# Side chains at the interface of a minibinder and an aminoglycoside phosphotransferase

The starting design is a 68-residue minibinder that rests its first and third helices against an aminoglycoside phosphotransferase from Streptomyces. All structures and binding effects described here are computed rather than measured.

Target sequence: MNDSAEQAHTADRLWREHRREPFPDSLRHGAFDGTDVWLLEWGMAGSLVRRLDHGGPLDAEDSALLRTGIDGLDRVIPGMGDGAAADYCRRLRRIAALAVGDTPAD

Starting design: SENIKIGKLLRDFEDDEEKAEEIMEEIVEKVKKNKEFKPRVIYQLENIAKRDGSEETKELLKKVREIQ

A model of the two together, with the target as the first chain:
Amino acid sequence: MNDSAEQAHTADRLWREHRREPFPDSLRHGAFDGTDVWLLEWGMAGSLVRRLDHGGPLDAEDSALLRTGIDGLDRVIPGMGDGAAADYCRRLRRIAALAVGDTPAD
Amino acid sequence: SENIKIGKLLRDFEDDEEKAEEIMEEIVEKVKKNKEFKPRVIYQLENIAKRDGSEETKELLKKVREIQ
């Protein structure tokens, strides 16, 4: 099994886990450190659905939207500590990174 | 922007039972005008439906799915 197939399998598994989890109540109406996480996820949602539910390719606009969402998540995750809200954001960030094809160097 | 307005309407739809019907009509109208939002709206409504399963959420899902 090549790396692309393993990444697609991982993305599918994480996406299904994400779809089962409710959005954390603590993040719904308050900006965390000036960032509205609900709106970050909303901004990525169309591109994630296209890629992960429909198997469609991402265009340059999709990739930019996902990278913008990742940048926003990277601003808030360090301050969250541990807990359900942080786990939700870390999982979402991982899903977005896999969808855009942004993997760390070996 | 219109993207932000639709996102906030979806959050308000879940939170405000008294205004849910008015918000539903506005969401449907906005998706009809900008069909590019349809998959994103369905995504969020499916998440809301898993959480509370209200009849209003099911009705809105049905209406949005029927938009061509």
């Amino acid at each position: 099994m090549n790396d692309s197939a393993e990444q697609a399998h991982t993305a599918d598994r994480l996406w299904r886990e994400h779809r089962r989890e409710p959005f954390p109540d603590s993040l719904r109406h308050g900006a965390f450190d000036g960032t509205d996480v609900w709106l970050l996820e909303w901004g990525m949602a169309g591109s994630l659905v296209r890629r992960l539910d429909h198997g469609g390719p991402l265009d340059a606009e999709d990739s930019a939207l996902l990278r913008t969402g990742i940048d926003g998540l990277d601003r808030v995750i360090p301050g969250m500590g541990d807990g359900a809200a942080a786990d939700y954001c870390r999982r979402l960030r991982r899903i977005a990174a896999l969808a855009v094809g942004d993997t760390p160097a070996d | 922007s219109e993207n932000i307005k639709i996102g906030k309407l979806l959050r308000d739809f879940e939170d405000d039972e008294e205004k849910a019907e008015e918000i539903m009509e506005e969401i449907v109208e906005k998706v009809k005008k900008n069909k590019e939002f349809k998959p994103r709206v369905i995504y969020q409504l499916e998440n809301i439906a898993k959480r509370d399963g209200s009849e209003e959420t099911k009705e809105l899902l049905k209406k949005v799915r029927e938009i061509q």

On binder helix 1, Asn3, Ile6 and Leu10 gather around target Trp42, Arg11 pairs with target Asp36, and Glu14 and Asp15 pair with target Arg28. On helix 3, Arg40 and Gln44 also lean on target Trp42, Tyr43 lies against target Trp15, Arg19, Ala45 and Val49, and Glu46 pairs with target Arg19.

Each mutant is built from the baseline, the best design so far, and compared with it. Replacements are always in the binder.

## The edges of the interface

Asp15Ile + Glu46Trp weakens predicted affinity for the target. The replacements remove salt bridges to target Arg28 and Arg19 and a hydrogen bond to target His29. The mutant cannot be placed reliably on the target, so its contacts are unknown, and neither replacement can be blamed alone.

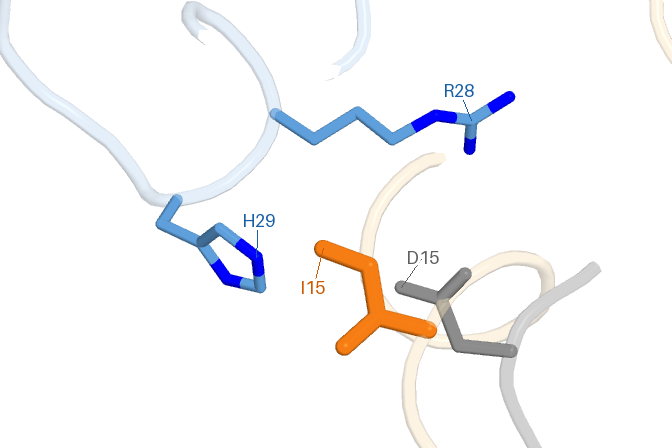
Asp15Ile beside target Arg28 and His29, with the old side chain in gray, the new one in orange and target residues in blue. Here and below, any dashes link polar atoms that lie close in one sampled model; the text goes by what most predictions agree on, which may be fewer bonds.

For Asn47Asp, the predicted outcome is essentially no change in affinity. The asparagine only grazes target Arg19, while the aspartate hydrogen-bonds to the backbone of target Phe23. The new bond brings no evident benefit, and the baseline stays.

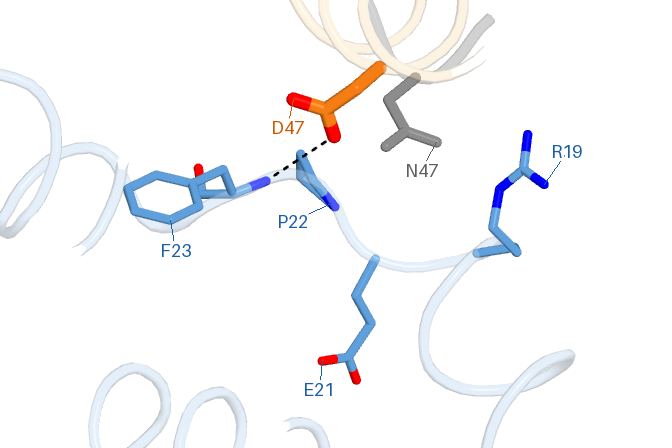
Asn47Asp with target Arg19, Glu21, Pro22 and Phe23.

The binder bearing Arg40Ile is expected to engage the target about as tightly as the baseline does. Isoleucine gives up a hydrogen bond to the backbone of target Trp42, but still rests on Trp42 and Ala45 and reaches target Val49. Nonpolar packing may offset the lost bond. Binder Arg40 remains.

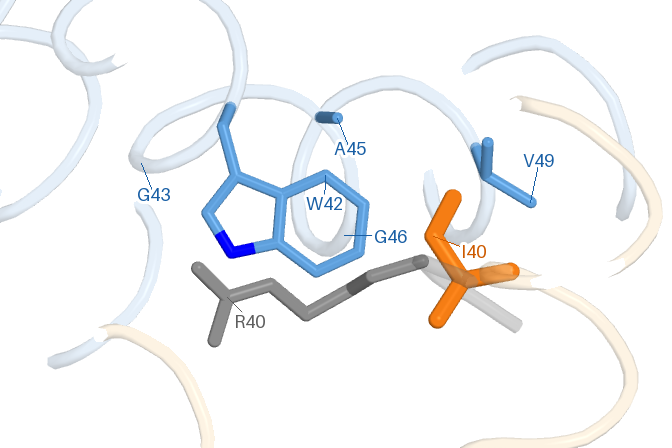
Arg40Ile with target Trp42, Ala45, Gly46 and Val49.

Modelled binding with Asn3Val + Pro39Leu holds. Valine keeps the backbone hydrogen bond and packing with target Trp42 but loses the side-chain hydrogen bond. Binder position 39 stays peripheral, brushing target His54 instead of Val49. Neither replacement is kept.

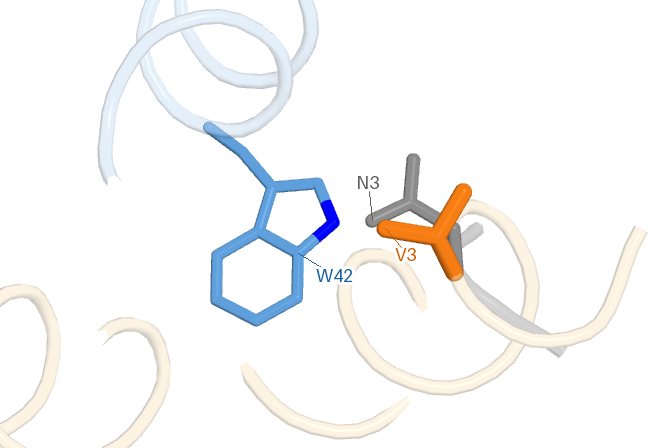
Asn3Val with target Trp42.

## Around target Glu41 and Arg28

According to the prediction, Asp15Asn + Gln44Lys makes the binder far better at holding the target. Binder Gln44 simply lies against target Trp42, whereas lysine runs along target Trp38 and forms a salt bridge with target Glu41. Its hydrocarbon stem suits the aromatic ring, and its positive tip suits the acid. Binder Asn15 meets target Arg28 through a hydrogen bond in place of a salt bridge. The gain belongs to the pair, and both enter the baseline.

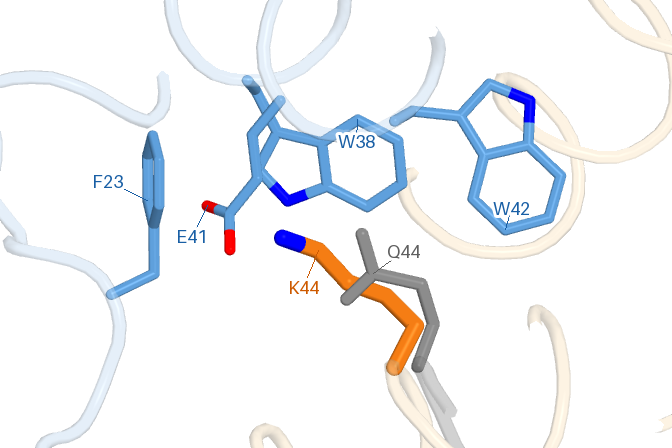
Gln44Lys with target Phe23, Trp38, Glu41 and Trp42.

Arg40Glu + Lys44Leu greatly weakens predicted affinity and is discarded. No trustworthy bound structure emerges, so the reason must be inferred from the baseline. Leucine cannot keep the salt bridge to target Glu41, and the new glutamate may add an unwelcome negative charge to the same region.

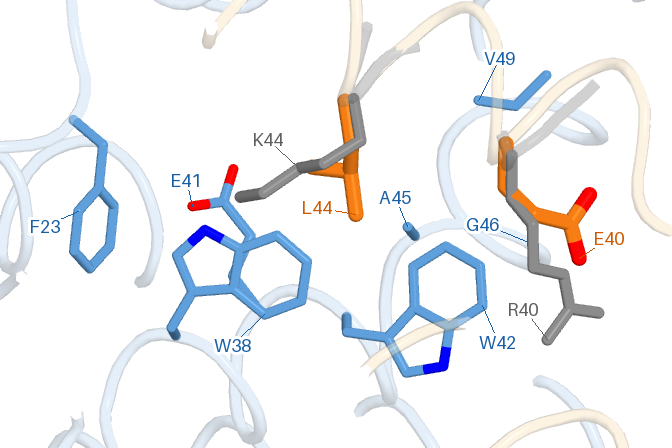
Arg40Glu + Lys44Leu with target Trp38, Glu41, Trp42 and Ala45.

For Glu14Asp, the predicted outcome is a large gain of affinity. Aspartate keeps the salt bridge to target Arg28, and adds a backbone hydrogen bond to that residue and a hydrogen bond to target Trp38. Neighbouring binder Asn15 now bonds to the backbone of target Arg28 as well. The same charge on a side chain one carbon shorter probably lets helix 1 fit more closely here. This mutant becomes the baseline.

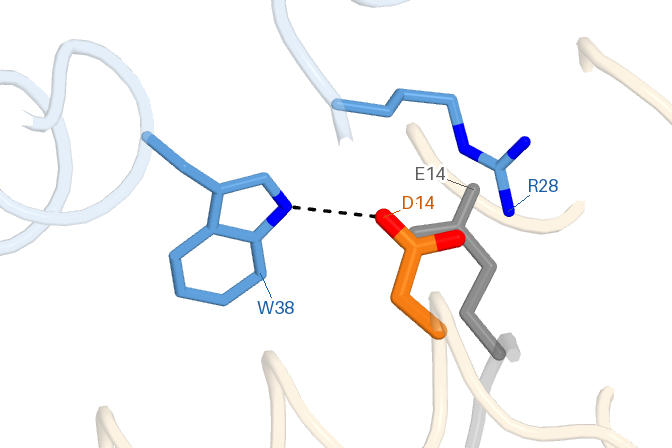
Glu14Asp with target Arg28 and Trp38.

## The target's tryptophans and flanking loops

The binder bearing Asn3Ser + Arg11Lys + Lys50Leu is expected to engage the target more tightly than the baseline does. Serine keeps just the backbone hydrogen bond to target Trp42, and binder Lys11 preserves the salt bridge to target Asp36. Leucine gives up a hydrogen bond to the backbone of target Arg19 and spreads over target Arg20, Glu21 and Pro22. A nonpolar side chain plausibly suits that surface, though its share of the gain is not isolated. All three are carried forward.

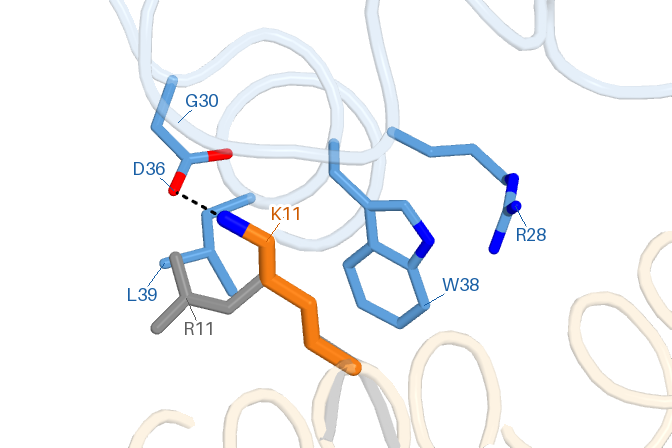
Arg11Lys with target Asp36, Trp38 and Leu39.

Computed binding with Ser3Gln + Gly7Asn holds. Glycine hardly reaches target Trp38, Leu39 and Trp42, while asparagine presses against them and hydrogen-bonds to Trp38. Glutamine bonds to target Trp42 through its side chain. However, binder Leu10 and Asp14 lose their contacts with target Trp38, so gains and losses may cancel. The baseline is unchanged.

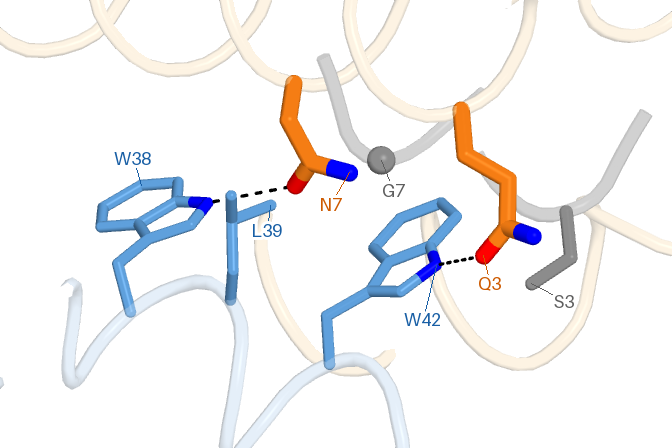
Ser3Gln + Gly7Asn with target Trp38, Leu39 and Trp42.

According to the prediction, Asn15Gln makes the binder no better or worse at holding the target. The longer amide loses the bond to the side chain of target Arg28, but still bonds to its backbone and touches target His29. Either amide seems to serve, and asparagine stays.

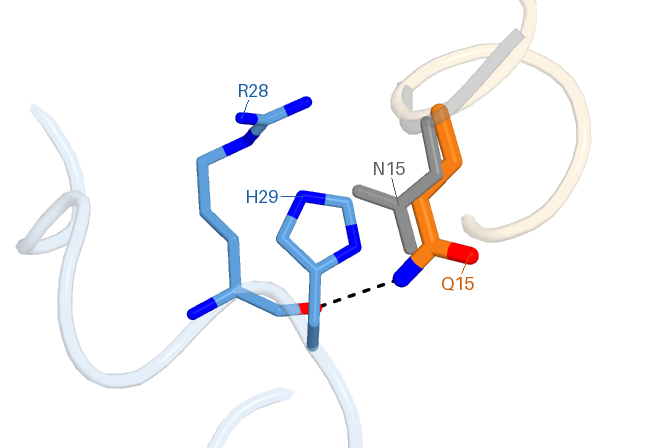
Asn15Gln with target Arg28 and His29.

Lys11Gln + Tyr43His weakens predicted affinity and is not kept. Glutamine reduces the salt bridge with target Asp36 to a hydrogen bond. Histidine still meets target Trp15, Arg19 and Val49, but lacks tyrosine's hydrogen bonds to target His18 and Glu41 and its contact with Ala45. The lost charge, the smaller ring or both could be responsible.

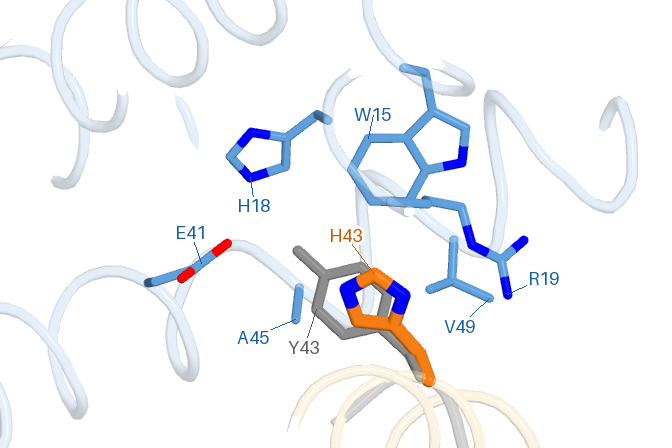
Tyr43His with target Trp15, His18, Arg19, Glu41, Ala45 and Val49.

For Gly7Leu + Asp14Tyr + Arg40Val, the predicted outcome is a loss of affinity. Leucine adds packing against target Trp38, Leu39 and Trp42, while valine drops the hydrogen bond to the backbone of target Trp42. Tyrosine merely rests on target Arg28 and Trp38, without aspartate's polar bonds. Given the earlier sensitivity of binder position 14, that is a likely cause, though unproven. The baseline stands.

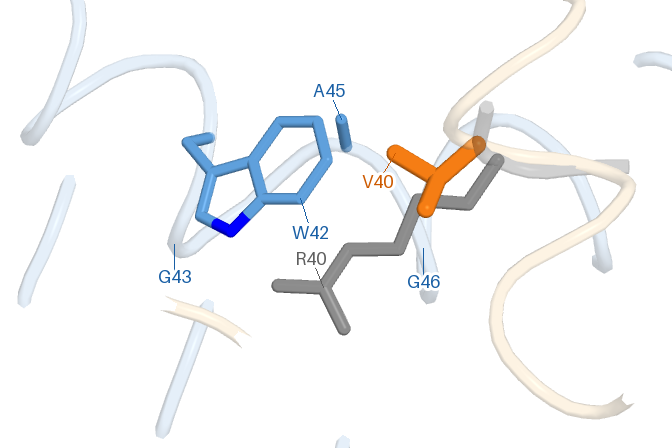
Arg40Val with target Trp42, Gly43, Ala45 and Gly46.

## Binder helix 3 and the surface around target Arg19

The binder bearing Asn15Asp + Arg40Asn + Leu50Ile is expected to engage the target far less tightly than the baseline does. Binder Asp15 regains its salt bridge to target Arg28 but loses the bond to that residue's backbone, and binder Asp14 lets go of target Trp38. The new asparagine misses the backbone bond to target Trp42, and isoleucine loses touch with target Glu21. None is adopted.

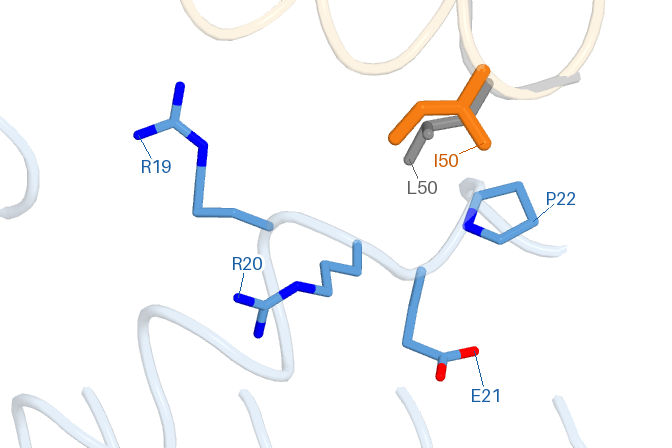
Leu50Ile, one replacement of the three, with target Arg19, Arg20, Glu21 and Pro22.

Modelled binding with Leu50Ile alone holds. Isoleucine again misses target Glu21 but covers Arg20 and Pro22, which appears sufficient. The preceding loss therefore probably stems from Asn15Asp, Arg40Asn or the combination of replacements. Leucine stays in the baseline.

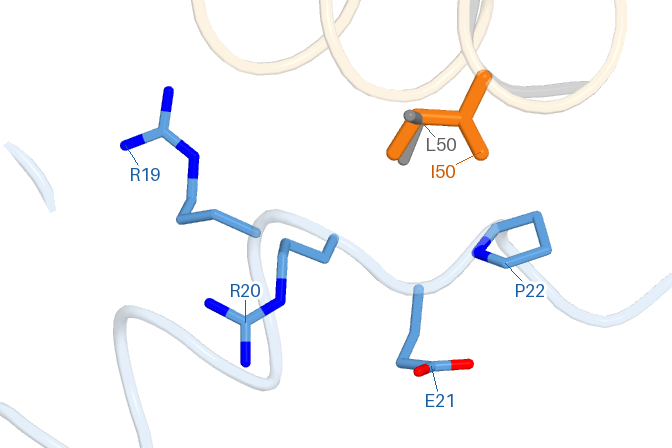
Leu50Ile with target Arg19, Arg20, Glu21 and Pro22.

According to the prediction, Arg40Lys + Tyr43Arg + Glu46Asp makes the binder worse at holding the target. Of tyrosine's broad packing, arginine retains only target Trp15, and it puts a positive charge near target Arg19. Binder Asp46 fails to keep the salt bridge to that same arginine, so shortening an acid can also cost a contact. Lysine loses the bond to the backbone of target Trp42. Any of these may contribute, and the mutant is set aside.

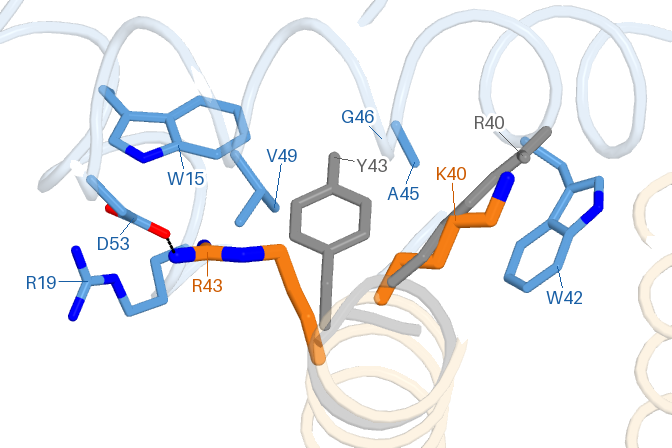
Arg40Lys + Tyr43Arg with target Trp15, Arg19, Trp42 and Ala45.

Tyr43Glu greatly weakens predicted affinity, and the mutant has no dependable placement on the target. Glutamate removes the ring that lies against target Trp15, Ala45 and Val49, and may be repelled by target Glu41. As a lone replacement, it points directly to the importance of binder Tyr43, which is retained.

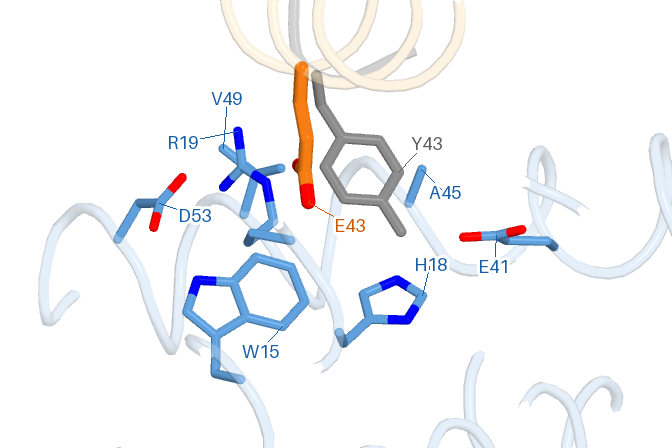
Tyr43Glu laid onto the baseline's pose, with target Trp15, His18, Arg19, Glu41, Ala45 and Val49.

## The interface as a whole

The best design overall carries Asn3Ser + Arg11Lys + Glu14Asp + Asp15Asn + Gln44Lys + Lys50Leu. It is predicted to bind far better than the starting design, and its interface is modelled with confidence.

Final design: SESIKIGKLLKDFDNDEEKAEEIMEEIVEKVKKNKEFKPRVIYKLENIALRDGSEETKELLKKVREIQ

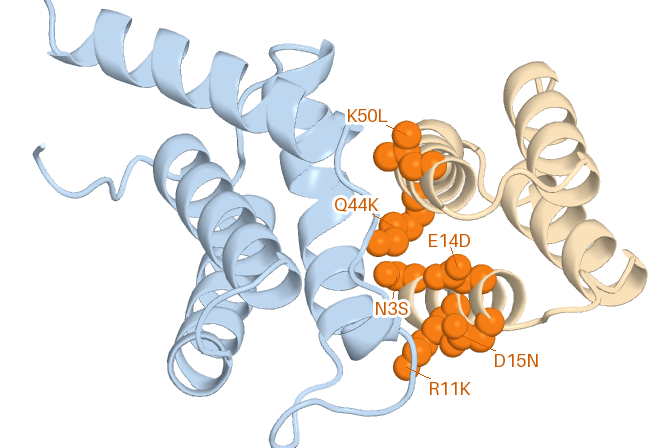
The final complex, with the target in pale blue, the binder in pale orange and side chains that differ from the start as orange spheres.

On binder helix 1, the predictions favor a short acid at position 14, linking target Arg28 and Trp38, and a neutral amide at 15 that reaches the backbone of target Arg28. The favored design also has a positive side chain at 11 facing target Asp36, and nonpolar ones at 6 and 10 against target Trp42.

On binder helix 3, they favor tyrosine at 43 for both packing and hydrogen bonding, lysine at 44 for target Glu41, and leucine or isoleucine at 50 over target Arg20 and Pro22. Glutamate at 46 supplies the reach to target Arg19. Support for binder positions 11, 15, 44, 46 and 50 rests largely on combined replacements, so it is less direct than for 14 and 43.

Binder position 3 tolerates several side chains, and position 40 accepts isoleucine as well as arginine. The predictions argue against charged residues at 43 and against trading salt bridges for bulky uncharged side chains. They also show no reward for extra bulk at binder position 7, where new contacts with target Trp38 come alongside the loss of existing ones.